# Designing a minibinder for a FaeA-like protein from Yersinia intermedia

Target, a FaeA-like family protein (possibly one domain): MQKEAVKTARSERQVTQVYGVLSTLCAQRYGPDGEIPPQSAWPKTRDIADLCDISIYLSRQVLLTLVARCKVQVTPHSINNSLRWFIIENKGTVVQGE

Starting binder, 81 residues: SFEALIDNLTEEELNKQINIIHEIIERRARRNAGGRRRSRRRIIRAILDSLAEVLDGGSDPEAQIAALRAALRIIIRILRQ

Structure prediction before any mutation:
Amino acid sequence: MQKEAVKTARSERQVTQVYGVLSTLCAQRYGPDGEIPPQSAWPKTRDIADLCDISIYLSRQVLLTLVARCKVQVTPHSINNSLRWFIIENKGTVVQGE
Amino acid sequence: SFEALIDNLTEEELNKQINIIHEIIERRARRNAGGRRRSRRRIIRAILDSLAEVLDGGSDPEAQIAALRAALRIIIRILRQ
């Protein structure tokens, strides 16, 4: 039977949802030549929270998890009272291997 | 008591408990159209939005932990009513 006793995989679904929403927002913000926009144009924590229908707090915590996983980058300081987030393309984190 | 437990949690543990409670509240409100659960969800989300402002505002670590404890206390009181 499914639904084994110790299941905590629900947070991973939320991480996937947040990453997908951020990816969509980032795709709308690339310049015409595919360049990453200025950090002031990066999505805010609230932008992800609203689209995922979660609190800004939870959005922030999930985004920080994605930063720790090298899937998302974040501004070192708030810009207009919000940290800003952008996806990391695959090539940017490959160096840690062999 | 709850207050004593909360005061002894680390920052990581505080975040974990808040995340768990938030996920439960959001899931229940979405599944159930009852007005009380949606009203409770709105109140708790407002508390969490205020918390996020403190955390993003560059507060020192002590202020951040204090804000986490305060938010968790208020949320638990709301859930126990």
């Amino acid at each position: 039977m499914q639904k084994e006793a110790v299941k905590t995989a629900r947070s991973e679904r939320q991480v996937t949802q947040v990453y997908g929403v951020l990816s969509t927002l980032c795709a709308q913000r690339y310049g015409p030549d595919g360049e990453i926009p200025p950090q002031s144009a990066w999505p805010k924590t609230r932008d992800i929270a609203d689209l995922c229908d979660i609190s800004i707090y939870l959005s922030r915590q999930v985004l920080l998890t994605l930063v720790a996983r090298c899937k998302v980058q974040v501004t070192p300081h708030s810009i207009n009272n919000s940290l800003r987030w952008f996806i990391i393309e695959n090539k940017g984190t490959v160096v840690q291997g062999e | 008591s709850f207050e004593a437990l909360i005061d002894n949690l680390t920052e990581e543990e505080l975040n974990k408990q808040i995340n768990i409670i938030h996920e439960i509240i959001e899931r229940r409100a979405r599944r159930n159209a009852g007005g009380r659960r949606r009203s409770r969800r709105r109140i708790i989300r407002a508390i969490l939005d205020s918390l996020a402002e403190v955390l993003d505002g560059g507060s020192d670590p002590e202020a951040q932990i204090a804000a986490l404890r305060a938010a968790l206390r208020i949320i638990i009181r709301i859930l126990r009513q």

The target site includes a helix carrying Ile56, Tyr57, Leu58, Arg60 and Gln61, the preceding loop from Asp53 to Ser55, and a loop spanning Ser78 to Leu83. Arg10, Thr45 and Arg46 lie nearby. The binder meets this surface with its second and third helices. All structures and outcomes here come from computation, not measurement.

## 1. I18T+E23S+L55I

Problem: Is the I18T+E23S+L55I variant predicted to bind more strongly than the starting design?

Solution: No, it appears to bind more weakly, and cannot be placed reliably on the target. The binder's Ile18 rests against target Tyr57, and its Leu55 against Tyr57 and Arg60, while its Glu23 is peripheral. A smaller, polar threonine and a differently branched isoleucine may cover the ring less well, though no swap is tested alone.

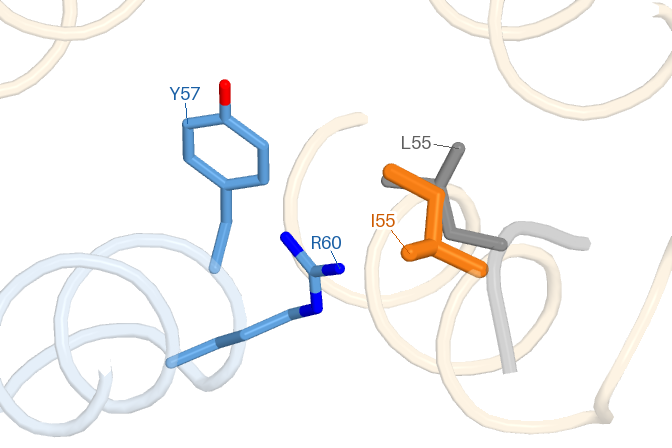
L55I beside target Tyr57 and Arg60, with the old side chain gray, the new one orange and target residues blue. These views use one predicted model apiece and draw its polar contacts as dashes; the discussion ignores those that don't recur across predictions.

## 2. N15L+N19Y+D56F

Problem: What is the predicted verdict on N15L+N19Y+D56F: help, hindrance or neither?

Solution: A hindrance, with no dependable binding arrangement. Leucine cannot make the side-chain hydrogen bond from binder Asn15 to target Tyr57, nor phenylalanine the salt bridge from binder Asp56 to target Arg60. Tyrosine adds bulk where binder Asn19 only grazes the target. Any of these could contribute.

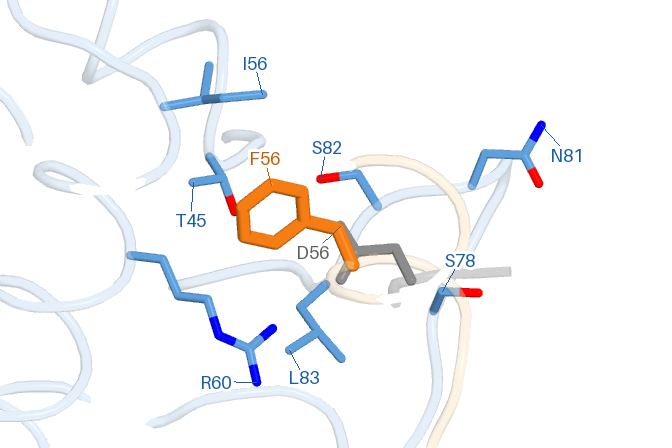
D56F near target Arg60, Ser78 and Leu83.

## 3. R30K+L55Q

Problem: Describe the change in predicted affinity from R30K+L55Q.

Solution: Predicted affinity falls, and the binder's placement becomes uncertain. Its Arg30 has no persistent target contact, so suspicion falls on putting polar glutamine where leucine covers target Tyr57 and Arg60. The starting design remains the running best.

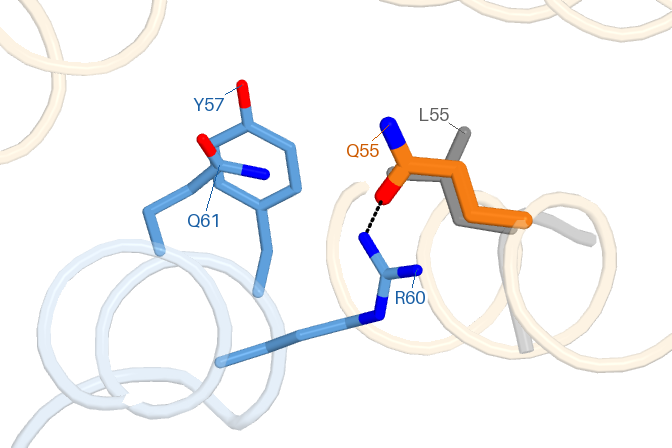
L55Q near target Tyr57, Arg60 and Gln61.

## 4. N15Y+H22E

Problem: Is N15Y+H22E predicted to bind more strongly?

Solution: Yes, it appears to, and it becomes the running best. In the binder's second helix, Tyr15 trades asparagine's hydrogen bonds for packing against target Tyr57 and Gln61. Glu22 keeps histidine's hydrogen bond to target Ser55 and adds one to its backbone. Broader ring contact and a carboxylate, a good hydrogen-bond acceptor, may both help.

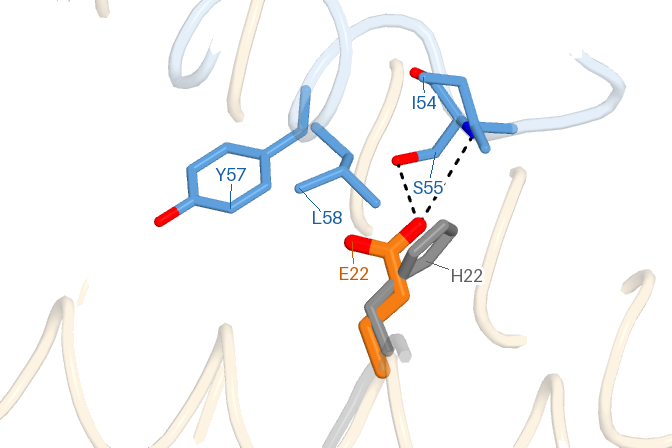
H22E near target Ser55 and Leu58.

## 5. N19L+D49N+S59G

Problem: Is N19L+D49N+S59G expected to help, hinder or do neither?

Solution: A predicted help, and these swaps are carried forward. Binder Leu19 replaces a hydrogen bond to target Tyr57 with packing across Tyr57, Leu58 and Gln61, and binder Tyr15 gains a backbone hydrogen bond to that tyrosine. Binder Asn49 holds the backbone of target Ile56 as aspartate does, and loop position 59 stays clear of the target. Leucine on this largely nonpolar patch is the likeliest contributor, but is not isolated.

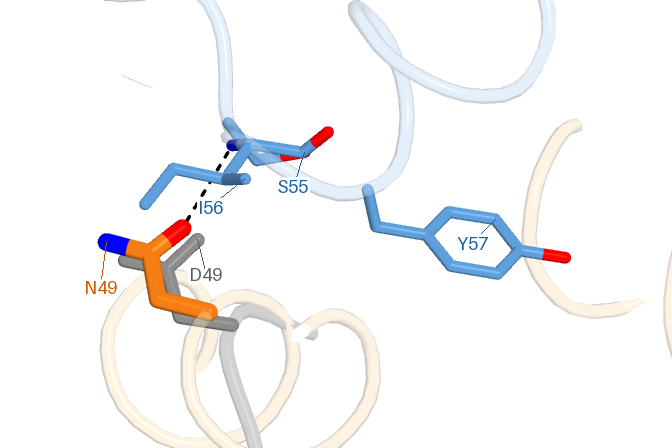
D49N near target Ser55, Ile56 and Tyr57.

## 6. Y15W

Problem: Describe what Y15W does to predicted affinity.

Solution: Predicted affinity falls sharply. Tryptophan only brushes target Tyr57, losing tyrosine's backbone hydrogen bond and its packing on Tyr57 and Gln61. Binder Leu68 now meets the target's ring, without making up the loss. The larger indole probably fits this spot poorly.

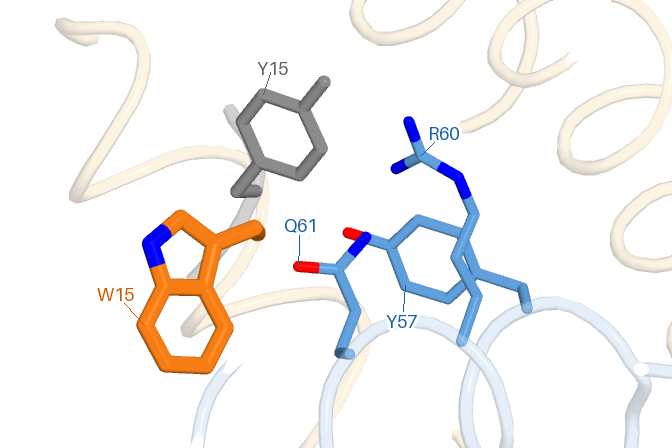
Y15W near target Tyr57, Arg60 and Gln61.

## 7. E22W

Problem: Is the E22W variant predicted to bind more strongly?

Solution: No, it appears to bind far more weakly, with no trustworthy placement. Binder Glu22 hydrogen-bonds to target Ser55 and its backbone while lying against Leu58. Histidine and glutamate both fit here, so tryptophan may be too bulky and too poor an acceptor.

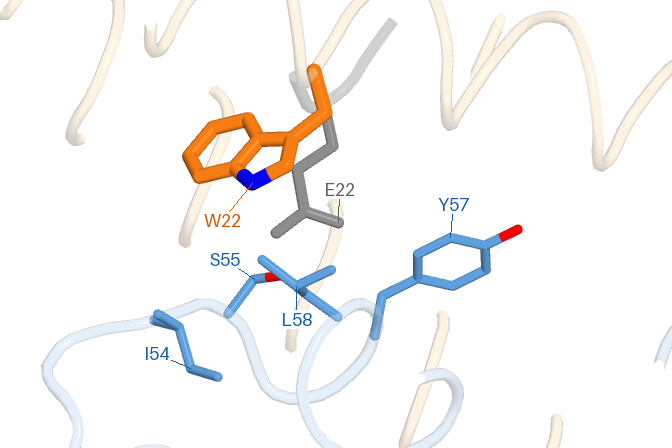
E22W near target Ser55 and Leu58.

## 8. D56A

Problem: What is the computed verdict on D56A: help, hindrance or neither?

Solution: A major hindrance, leaving the complex poorly defined. In the binder's third helix, Asp56 pairs with target Arg60 and reaches the loop at Ser78 and Leu83. Alanine has neither the charge nor the reach, which suggests that the carboxylate anchors this end of the interface.

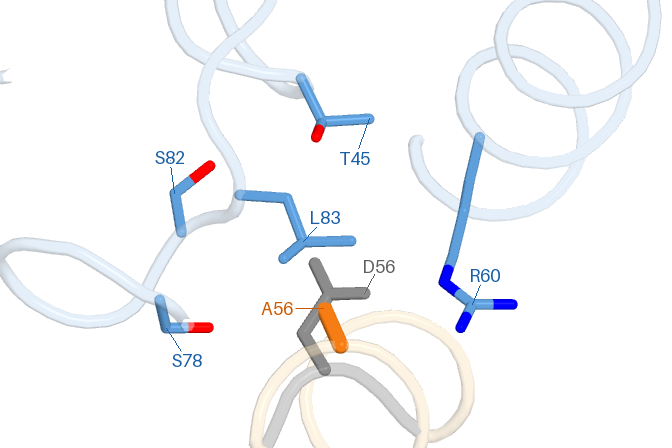
D56A, laid onto the earlier design's pose, near target Arg60, Ser78 and Leu83.

## 9. E23Q+R45Q

Problem: Describe the change in predicted affinity from E23Q+R45Q.

Solution: Predicted affinity drops steeply. Both swaps remove a charge. Binder Gln23 loses glutamate's salt bridge to target Arg10, and binder Gln45 merely skims target Asp53, Ile54 and Ser55, where arginine supplies a salt bridge, a backbone hydrogen bond and packing. Neutral amides seem poor substitutes, though the effects cannot be separated.

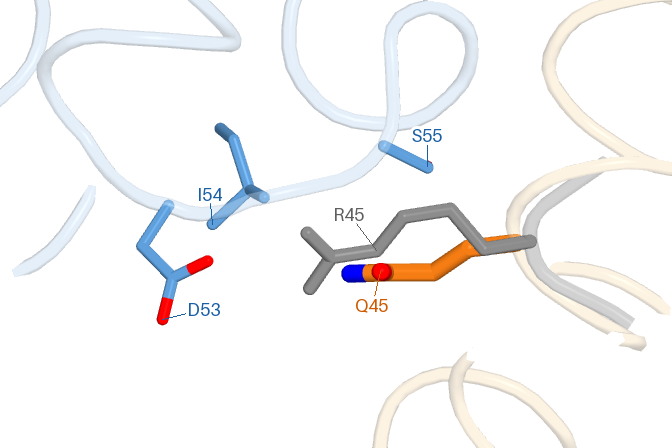
R45Q near target Asp53, Ile54 and Ser55.

## 10. E23R+L68F

Problem: Is E23R+L68F predicted to bind more strongly?

Solution: No, it appears far weaker, and no reliable complex emerges. Arginine at binder position 23 would face target Arg10, turning attraction into likely repulsion. Phenylalanine also enlarges the fourth helix's Leu68, on the fringe of target Tyr57, so crowding is another possibility.

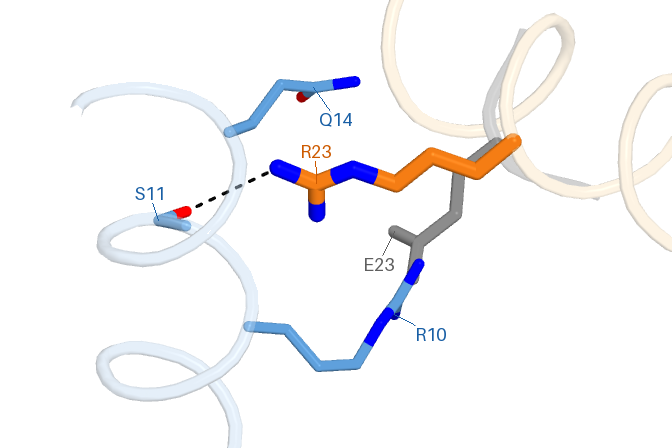
E23R near target Arg10, Ser11 and Gln14.

## 11. L51F+L68E

Problem: Should L51F+L68E be a help, a hindrance or neither, by prediction?

Solution: A large hindrance. Binder Phe51 loses leucine's contact with target Tyr57, while binder Glu68 moves against the ring and Tyr15 loses its backbone hydrogen bond. Exchanging a nonpolar neighbour for a charged one probably suits the target's tyrosine poorly.

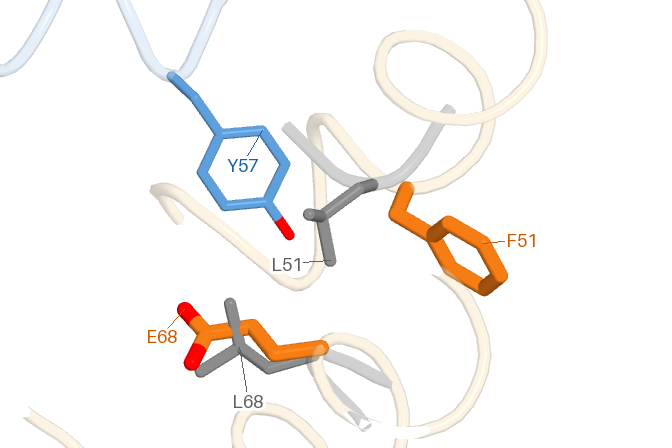
L51F+L68E near target Tyr57, with the old binder laid onto the new pose.

## 12. L19I+L51M

Problem: Describe how L19I+L51M changes predicted affinity.

Solution: Predicted affinity falls. Binder Met51 keeps leucine's contact with target Tyr57. Binder Ile19 still meets target Leu58 and Gln61 but misses Tyr57, perhaps because it branches closer to the backbone. Shape seems to matter even among hydrophobic side chains.

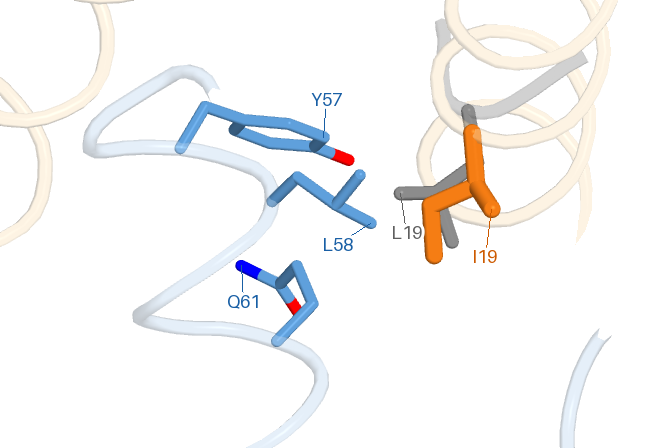
L19I near target Tyr57, Leu58 and Gln61.

## 13. R41K+L48I

Problem: Is R41K+L48I predicted to bind more strongly?

Solution: No, it appears much weaker. Binder Lys41 keeps arginine's charge but not its salt bridge to target Asp53. Binder Ile48 retains target Tyr57 but loses Ser55. The binder's Glu22 and Arg45 also lose hydrogen bonds to the target's backbone, suggesting a loosened hold on that loop.

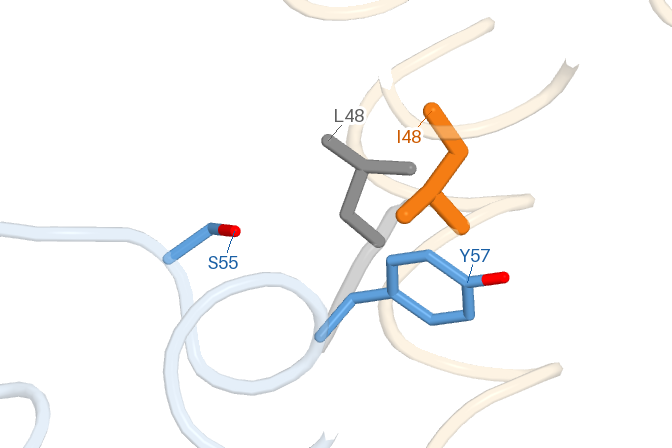
L48I near target Ser55 and Tyr57.

## 14. R45I+L68V

Problem: What is the predicted verdict on R45I+L68V: help, hindrance or neither?

Solution: A severe hindrance. Binder Ile45 touches only target Ser55, giving up arginine's bonds to Asp53 and packing on Ile54. Binder Val68 loses a marginal contact, and Tyr15 and Leu19 shed some of theirs. A short, nonpolar side chain at 45 is the likelier cause, since it cannot pair with aspartate.

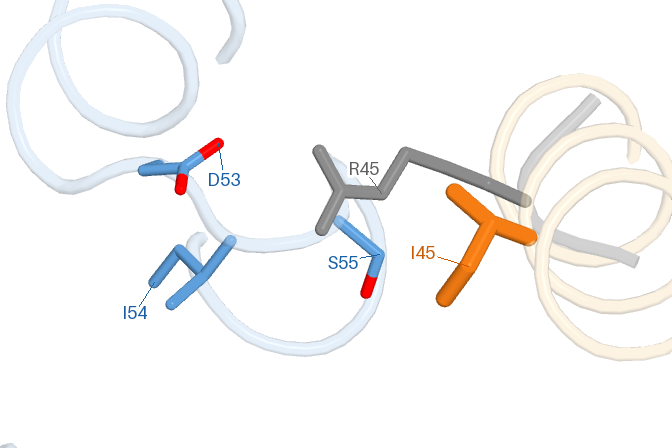
R45I near target Asp53, Ile54 and Ser55.

## 15. A52G

Problem: Describe the change in predicted affinity from A52G.

Solution: Predicted affinity rises greatly, making this the running best. Binder Ala52 presses on target Ile56 and Tyr57, whereas glycine hardly touches them. Yet binder Glu53 now packs against target Ile56, and binder Asp56 gains hydrogen bonds to target Thr45 and Ser82. Glycine usually destabilizes helices, but removing the methyl group may let this one settle closer.

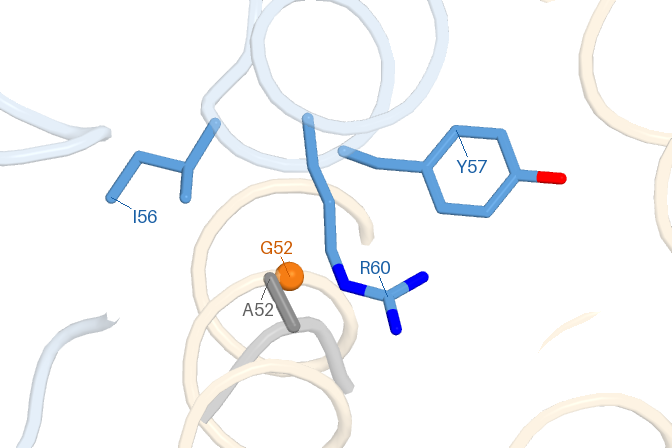
A52G near target Ile56, Tyr57 and Arg60.

## 16. I44V+A63V

Problem: Is I44V+A63V predicted to bind more strongly?

Solution: No, it appears comparable, and the swaps are not kept. Neither binder position makes lasting target contact, before or after. Binder Glu22 loses its hydrogen bond to the backbone of target Ser55, at no evident cost; the contacts do not explain why.

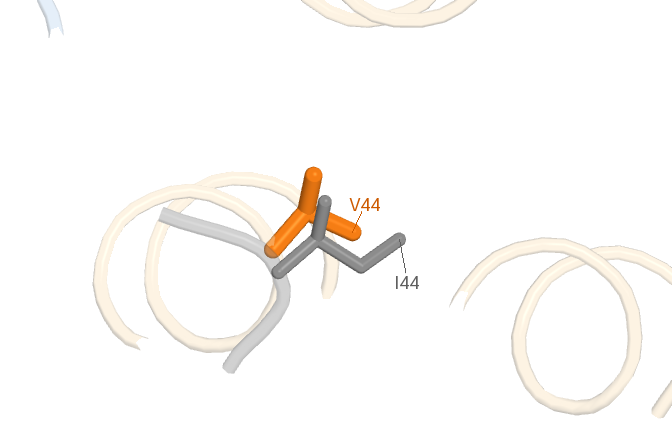
I44V, with no target residue close enough to draw.

## 17. I20Q+G52F+L55D

Problem: Is I20Q+G52F+L55D expected to help, hinder or do neither?

Solution: A large predicted hindrance, with no convincing placement. Phenylalanine fills binder position 52, where even alanine seems too large, and aspartate replaces the leucine covering target Tyr57 and Arg60. Either could be responsible. Binder Ile20 only skirts target Lys7, making its swap a weaker suspect.

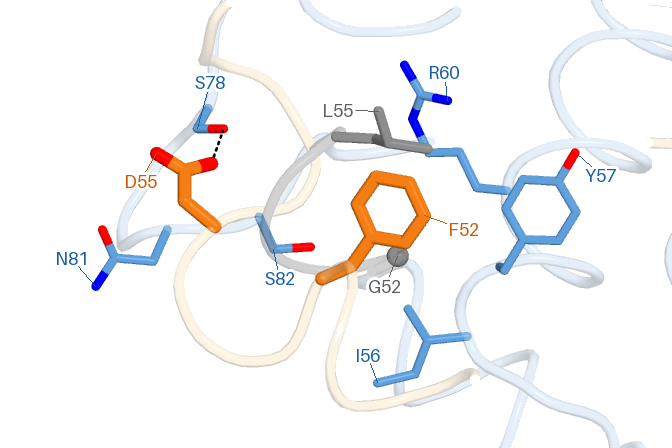
G52F+L55D near target Ile56, Tyr57 and Arg60.

## The final design

The overall best carries N15Y+N19L+H22E+D49N+A52G+S59G. It is predicted to bind far better than the start, with a confidently modelled interface.

Final sequence: SFEALIDNLTEEELYKQILIIEEIIERRARRNAGGRRRSRRRIIRAILNSLGEVLDGGGDPEAQIAALRAALRIIIRILRQ

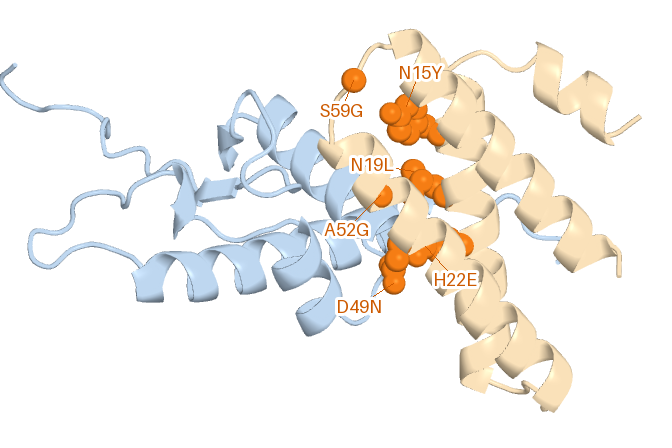
The final complex, with the target pale blue, the binder pale orange and side chains changed from the start as orange spheres.

## What does this target want from a binder?

The predictions favor surrounding target Tyr57 with well-fitted side chains: binder Tyr15, Ile18, Leu19, Leu51 and Leu55. Glycine is favored at binder position 52, apparently leaving room for close approach.

Around that core, they favor matched polar partners. Binder Asp56 pairs with target Arg60 and hydrogen-bonds to Thr45, Ser82 and the Leu83 backbone. Binder Arg45 pairs with target Asp53, binder Glu23 with target Arg10, and binder Glu53 with target Arg46. Binder Glu22 and Leu48 meet target Ser55, while binder Asn49 holds the backbone of target Ile56.

In the binder, the predictions argue against tryptophan at 15 or 22 and alanine at 56. Less certainly, since these swaps come in combination, they disfavor losing the charge at 23 or 45, bulk at 52, polar residues at 55, and isoleucine in place of the interface leucines.